# Mutating a minibinder against a Klebsiella aerogenes inner membrane protein

Target inner membrane protein: MPTTMEIRTLLSACAINSAEWMPLLNKVLGDEQREVRDSAIFLLQALQQKAQGWLTEDDLRLLLEGQRDIARIRANNQSIARQAQLQSTLLRLFDITLLALAGRL

Starting binder: MAKKKKKKKKELTKEELEELKELLKELKKQVKSSKGGPHELSVFFKQLKIYYRFFKRPVKSKESKKLIKKLTALENSLEKRLKKAEKKSQ

In silico complex, binder last:
């Protein structure tokens, strides 16, 4: 698990505004919902791979759009309000990330 | 001397191989925990295909070959689950 400083460096490299992004990440990582936490970890890994030059911008978009679709489906299928809120927080995290990528190029 | 844009990348470094192993591990977790229908499974299938691109280069190490076998096994498992999920939705 990367440190807060390592994450902020990564967000800066991807032109993502950390002020809104970091609170959403902390909320998702602090909960016991494994599927949500694992998706957030995947997001961090994908951003790191993009920054390292492993992924093209199109690769990153496909990965993030796929995870966003899953989060949307799971949020819509949850009957428990807290679990639906957590999936919606994850969805917001992916939305902000995808908007930042589109705005930079 | 001027062909700097040579796409020829050296074989996967130890660090790159470890990172790919971690990615496969995370993808396996998501696939195992998924109760989703064909849409979720197809998303995982697309993700797996992206990582296969790293192994289209010459693969010479035993560790890289083992990782490709694990990716192929995961792909086959996903395909089976996808066909099963599609039949249930009919």
């Amino acid at each position: 698990m990367p440190t807060t400083m390592e994450i902020r460096t990564l967000l800066s490299a991807c032109a993502i505004n950390s002020a809104e992004w970091m609170p959403l990440l902390n909320k998702v990582l602090g909960d016991e919902q494994r599927e949500v936490r694992d998706s957030a970890i995947f997001l961090l890994q994908a951003l790191q791979q993009k920054a390292q030059g492993w992924l093209t911008e199109d690769d990153l978009r496909l990965l993030l759009e796929g995870q966003r679709d899953i989060a949307r489906i799971r949020a819509n299928n949850q009957s428990i309000a807290r679990q639906a809120q957590l999936q919606s927080t994850l969805l917001r995290l992916f939305d902000i990330t995808l908007l930042a990528l589109a705005g930079r190029l | 001397m001027a062909k700097k844009k040579k796409k020829k990348k050296k074989e996967l470094t130890k660090e790159e191989l470890e990172e790919l192993k971690e990615l496969l591990k995370e993808l396996k977790k998501q696939v195992k925990s998924s109760k989703g229908g064909p849409h979720e499974l197809s998303v995982f299938f697309k993700q797996l295909k992206i990582y296969y691109r790293f192994f289209k280069r010459p693969v010479k190490s035993k560790e890289s070959k083992k990782l490709i076998k694990k990716l192929t096994a995961l792909e086959n498992s996903l395909e089976k689950r996808l066909k099963k999920a599609e039949k249930k939705s009919q």

Every structure and outcome here is computed, and none has been measured.

## 1. Glu19Asp/Glu26Val/Ile50Glu

Q: Would these binder mutations make the predicted complex more or less stable?

A: Less stable. Originally, Glu19 touches target Trp54, Glu26 sits near the like-charged target Asp38, and Ile50 rests on target Asp59 and Leu63. The mutant cannot be placed reliably. Putting Glu50 beside an acid may outweigh any repulsion relieved at position 26.

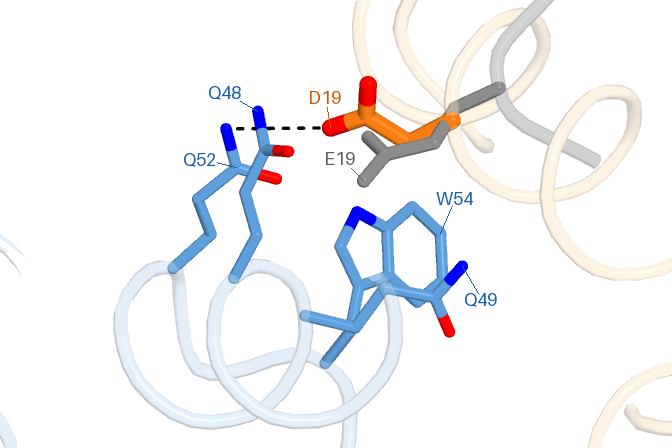
Glu19Asp near target Gln49 and Trp54, with the old side chain gray, the new one orange and target residues blue. The close-ups each come from a single predicted structure, whose polar contacts are dashed; the description keeps to bonds found in a majority of the models.

## 2. Leu23Gln

Q: Which is predicted to bind more tightly, this mutant or the baseline?

A: The baseline, still the starting design. Leu23, in the binder's first helix, lies against target Gln45 and Gln49. With glutamine the pose becomes uncertain, suggesting that this design relies on leucine's nonpolar packing.

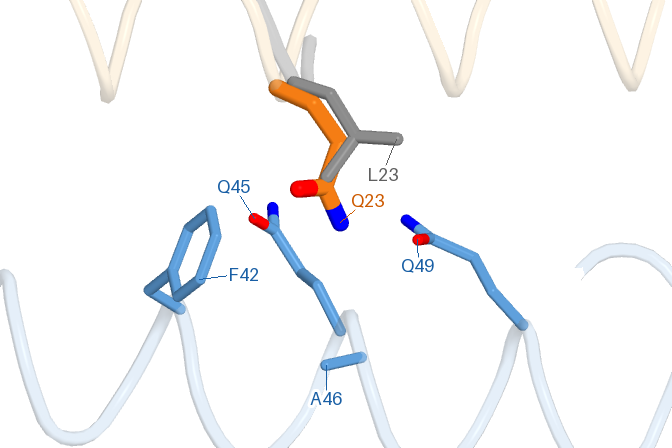
Leu23Gln laid onto the earlier pose, beside target Gln45 and Gln49.

## 3. Tyr51Phe/Phe54Met

Q: Does this pair improve or worsen predicted binding?

A: It improves it greatly and becomes the baseline. In the second helix, Phe51 keeps tyrosine's contacts with target Phe42 and Leu63, while Met54 stays on target Leu55 and trades Trp54 for Asp59. Binder Leu12 gains target Trp54, Leu23 gains target Phe42, and Gln47 hydrogen-bonds to the backbone of target Leu63. Shedding a hydroxyl and adding flexibility may both help the helices settle.

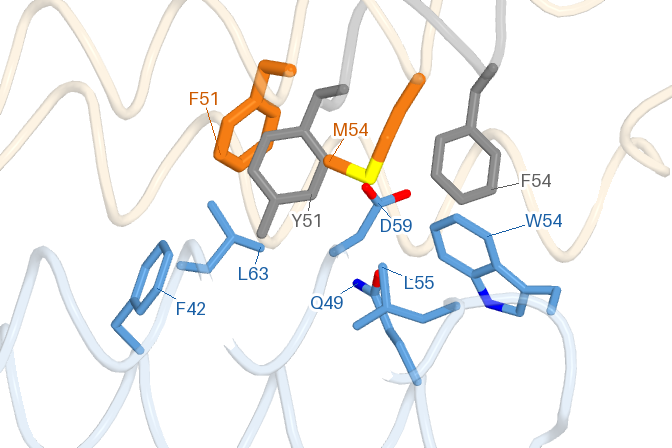
Tyr51Phe/Phe54Met among target Phe42, Trp54, Leu55, Asp59 and Leu63.

## 4. Leu23Gln/His39Lys/Lys56Arg

Q: With these mutations, is the modelled complex more or less stable?

A: Much less stable. Baseline Leu23 now nestles among target Phe42, Gln45, Ala46 and Gln49. His39 touches target Ile73, and Lys56 has no regular partner. The mutant's position is unclear, so its contacts cannot identify a culprit.

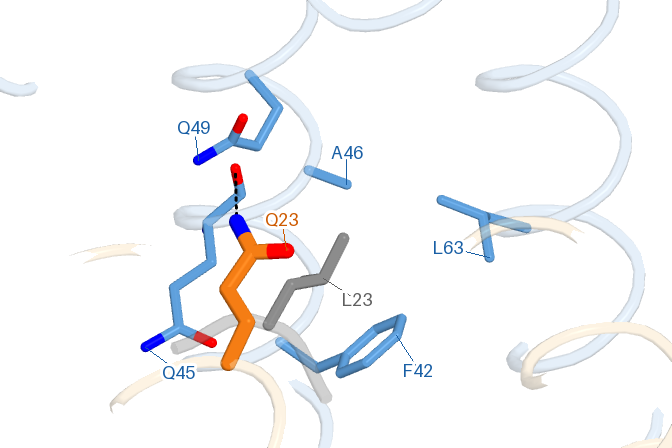
Leu23Gln near target Phe42, Gln45, Ala46 and Gln49.

## 5. Glu16Gln/Leu23Gln/Lys29Glu

Q: Is the mutant or the baseline expected to bind more tightly?

A: The baseline, by far, and the mutant has no dependable pose. Besides replacing Leu23, it alters Glu16, which leans on target Trp54, and Lys29, which grazes target Asp38. Glu29 could repel that acid.

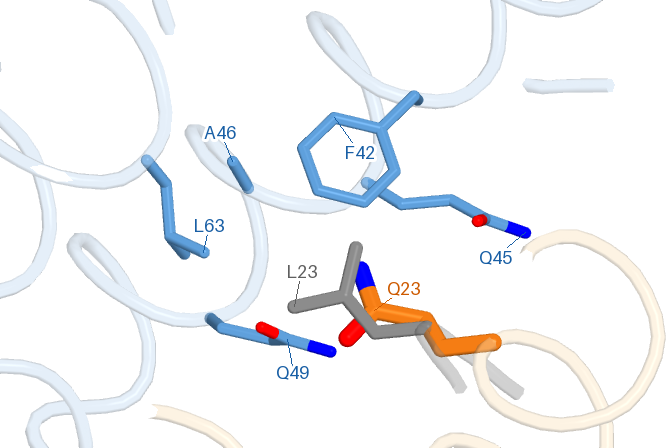
Leu23Gln beside target Phe42, Ala46 and Leu63.

## 6. Leu23Gln/Gln30Asn/Val43Ile

Q: Is predicted binding better or worse with this trio?

A: Far worse, with no trustworthy placement. Baseline Gln30 hydrogen-bonds to target Gln67, which the shorter asparagine might not reach. Val43 lies on target Gly66, Asp69 and Ile70. Leu23Gln is again a suspect.

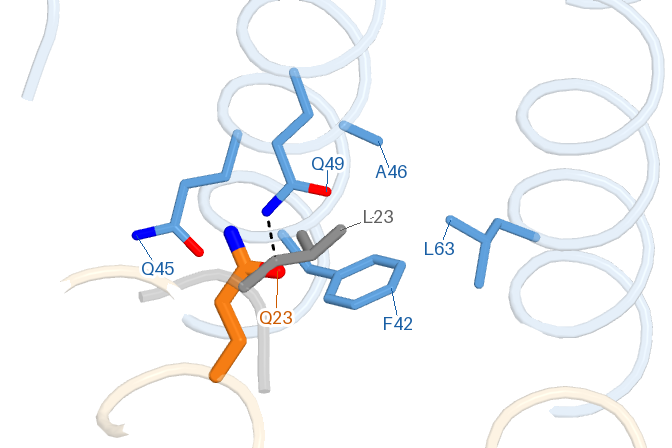
Leu23Gln with target Phe42, Gln45 and Gln49.

## 7. Leu23Gln

Q: Would this mutation alone raise or lower the complex's computed stability?

A: Lower it sharply, leaving the pose in doubt. This baseline seems to need leucine against the nonpolar target Phe42 and Ala46. That loss could explain the previous three results without their other mutations.

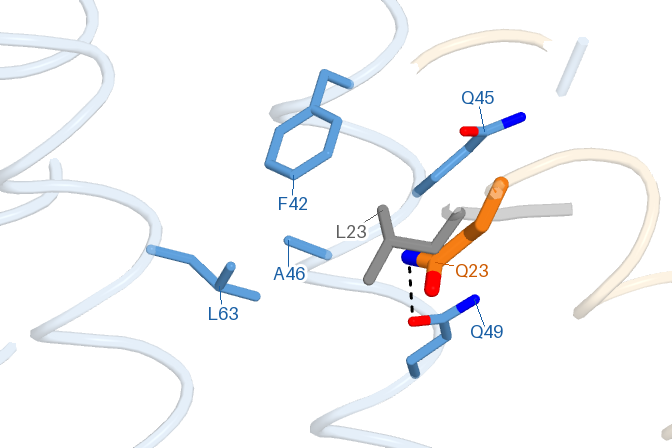
Leu23Gln facing target Phe42 and Ala46.

## 8. Leu12Ile/Leu23Asn/Phe51Trp

Q: Which has the tighter predicted binding, mutant or baseline?

A: The baseline, by a wide margin. Its Leu12 touches target Trp54, while Leu23 and Phe51 share target Phe42. The mutant cannot be positioned with confidence. Asparagine may be too short and polar here, or tryptophan too bulky.

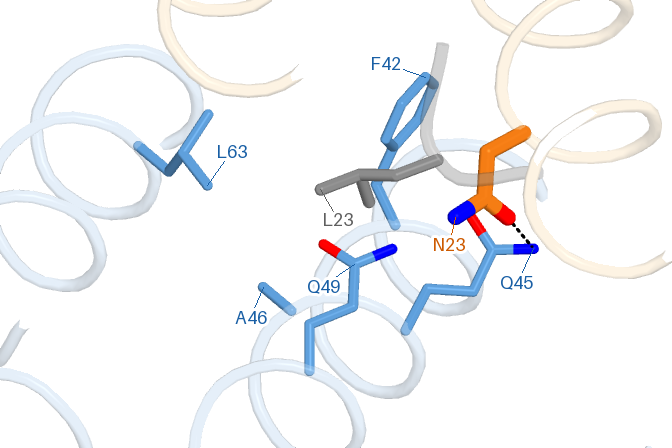
Leu23Asn near target Phe42, Gln45, Ala46 and Gln49.

## 9. Glu19Asn/Leu20Thr/Glu26Met

Q: Do these first-helix mutations help or hurt predicted binding?

A: They help, and all are carried forward. Met26 keeps glutamate's packing on target Ile41 and Phe42, adds Gln45, and removes a negative charge near target Asp38, a plausible benefit. Asn19 retains a backbone hydrogen bond with target Gln49 but loses glutamate's bond to Gln52. Thr20 leaves target Trp54 and brushes Gln49. Elsewhere, binder Lys29 packs against target Asp38 and Gln30 bonds to target Ser39, while Phe51 loses target Phe42.

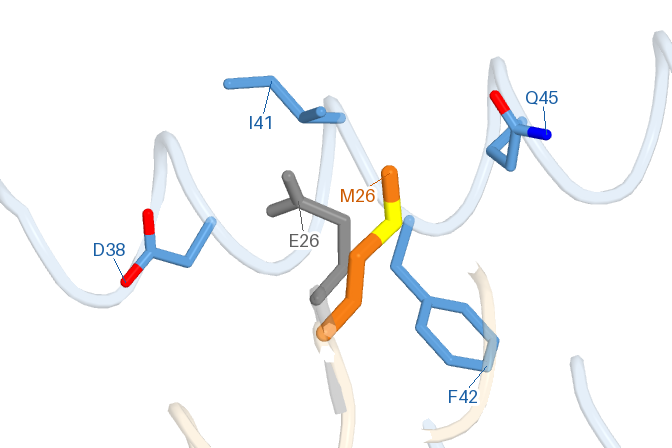
Glu26Met beside target Asp38, Ile41, Phe42 and Gln45.

## 10. Leu23Lys/Gln30Lys/Glu40Thr

Q: Would the predicted complex gain or lose stability with these?

A: It would lose a great deal, and the pose is unreliable. Lys23 brings charge to leucine's spot by target Phe42. Lys30 puts glutamine's hydrogen bonds to target Ser39 and Gln67 at risk, and Thr40 cannot reproduce glutamate's salt bridge with target Arg74.

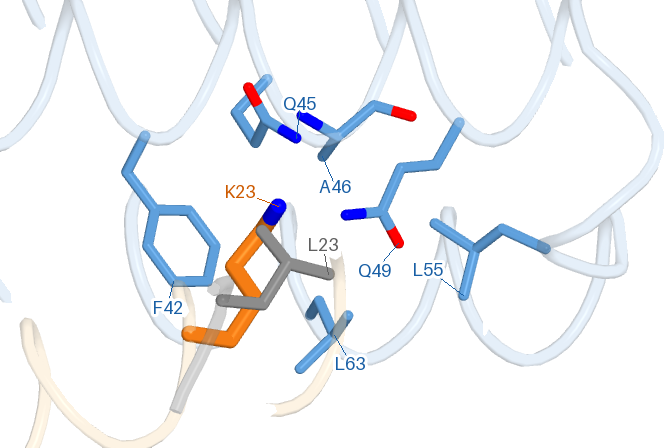
Leu23Lys laid onto the earlier pose, near target Phe42 and Ala46.

## 11. His39Val/Phe51Leu/Arg53Lys

Q: Does the prediction give tighter binding to the mutant or the baseline?

A: Neither; they look equivalent, so the baseline stays. Val39 sits more firmly on target Ile73 than histidine does, while Leu51 loses phenylalanine's faint contact with target Leu63. Lys53 preserves arginine's salt bridge to target Asp59. Small gains and losses may cancel.

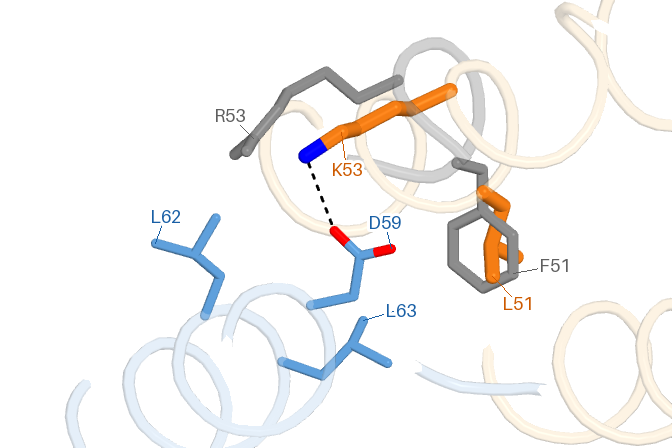
Arg53Lys and Phe51Leu near target Asp59, Leu62 and Leu63.

## 12. Leu27Pro/Gln30Arg

Q: Is this pair predicted to improve or worsen binding?

A: To worsen it greatly, with no convincing pose. Leu27 only skims target Phe42 and Gln67, but proline probably disrupts the binder's first helix. Arginine may also fit poorly where Gln30 bonds to target Ser39 and Gln67.

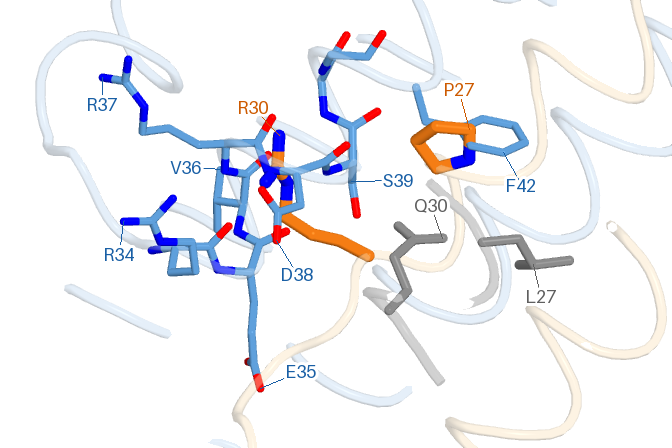
Gln30Arg and Leu27Pro laid onto the earlier pose, near target Asp38, Ser39 and Phe42.

## 13. Lys29His/His39Gln/Glu40Met

Q: Do these make the modelled complex more or less stable?

A: Less stable. His29 gives up lysine's salt bridge to target Asp38, and Met40 gives up glutamate's to target Arg74. Gln39 and Met40 both settle on target Ile73, but that packing apparently fails to repay the lost charge pairs.

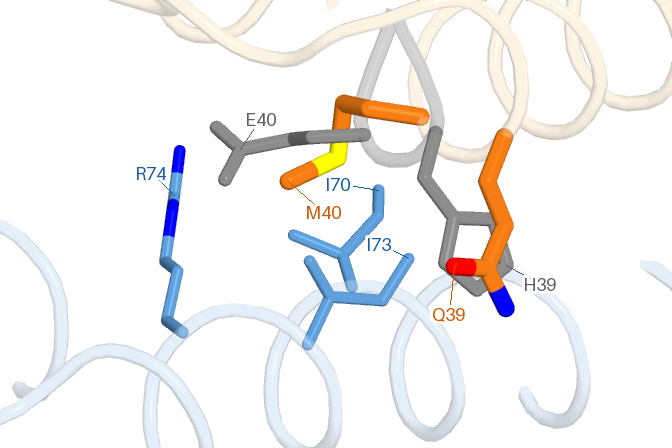
Glu40Met and His39Gln beside target Ile70, Ile73 and Arg74.

## 14. Glu11Lys/Leu12Met/Lys35Gly

Q: Which should bind more tightly in the prediction, mutant or baseline?

A: The mutant, which becomes the baseline. None of these loop positions previously held a consistent contact. Now Met12 rests on target Trp54 and Lys11 grazes it, while Gly35 stays clear. Binder Glu16 gains a hydrogen bond to target Trp54, and Thr20 one to target Gln49, which binder Asn19 and Leu23 no longer touch. Better coverage of the tryptophan may explain the gain.

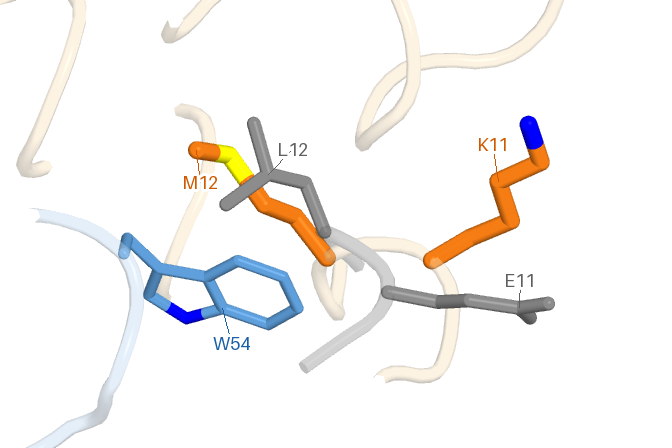
Leu12Met and Glu11Lys by target Trp54, with the old binder laid onto the new pose.

## 15. Met1Leu/Met12Arg

Q: Does predicted binding improve or worsen with this pair?

A: It worsens greatly. Position 1 has no lasting target contact either way, and Arg12 still lies on target Trp54. Binder Met54 loses target Gln49, while Asn19 and Leu23 regain it. These shifts do not explain so large a drop.

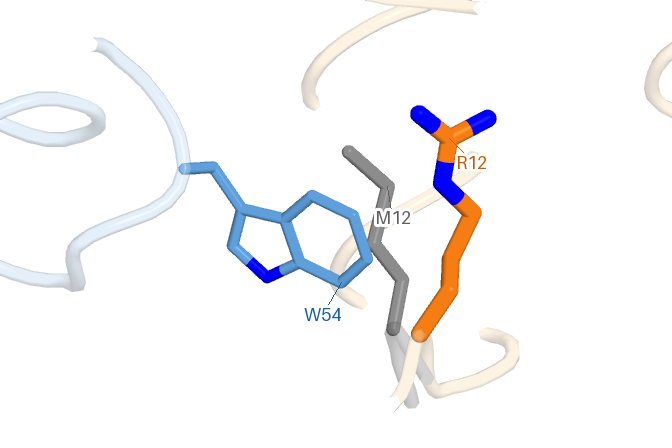
Met12Arg beside target Trp54.

## 16. Leu23Gln

Q: In the current baseline, would this make the predicted complex more or less stable?

A: More stable, and it is kept. Gln23 retains leucine's packing on target Phe42 and Gln45 and adds a hydrogen bond to Gln49. Binder Asn19 and Glu22 engage target Gln45, though Met26 loses target Ile41. The mutation is unfavorable in earlier baselines, so the intervening changes presumably give its amide a place to bond.

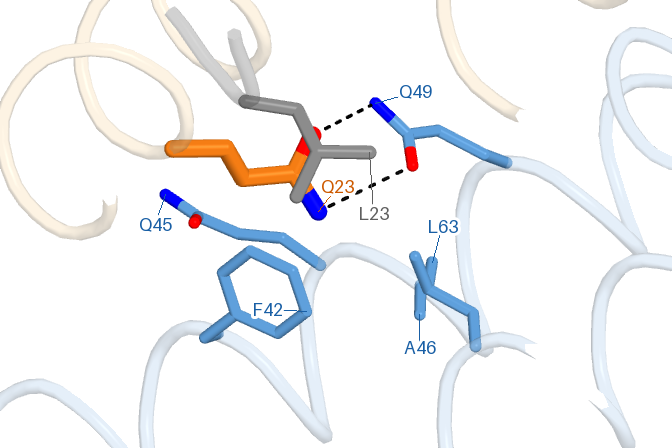
Leu23Gln among target Phe42, Gln45 and Gln49.

## 17. Val43Ile/Arg81Lys

Q: Is the mutant or the baseline the tighter binder by prediction?

A: Neither; they are about level, and the baseline stands. Ile43 covers target Gly66 and Ile70 just as valine does, so its extra carbon seems to add little. Position 81, in the third helix, makes no persistent target contact.

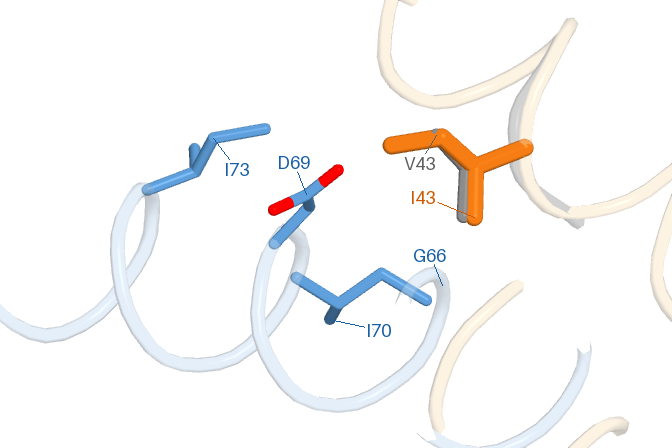
Val43Ile against target Gly66 and Ile70.

## What this target wants

The best design is mutant 16, which has a confidently modelled interface and is predicted to bind far better than the start.

Final binder: MAKKKKKKKKKMTKEELENTKEQLKMLKKQVKSSGGGPHELSVFFKQLKIFYRMFKRPVKSKESKKLIKKLTALENSLEKRLKKAEKKSQ

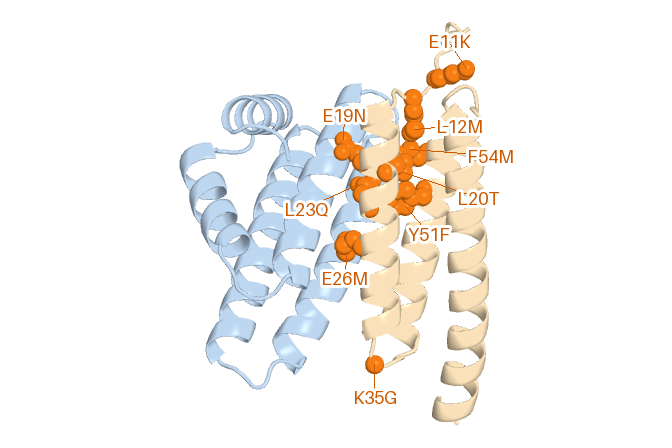
The final complex, with the target pale blue, the binder pale orange and changed side chains as orange spheres.

The predictions favor nonpolar cover for the target's hydrophobic residues: binder Met12 and Met54 by Trp54, Met26, Leu27 and Phe51 on Phe42, Ile50 on Leu63, and Val43 or Ile43 with Phe44 on Ile70.

Around that packing, they favor matched polar partners. Binder Glu40 pairs with target Arg74, and arginine or lysine at 53 with target Asp59. Binder Gln30 and Gln47 hydrogen-bond to target Gln67, and Thr20 and Gln23 to target Gln49.

They argue against acids near target Asp38 or Asp59, proline in the first helix, arginine at binder position 12 and removing salt bridges, although these lessons come from combined mutations. The clearest lesson is at binder position 23, where glutamine is favored over leucine only after the surrounding interface has changed.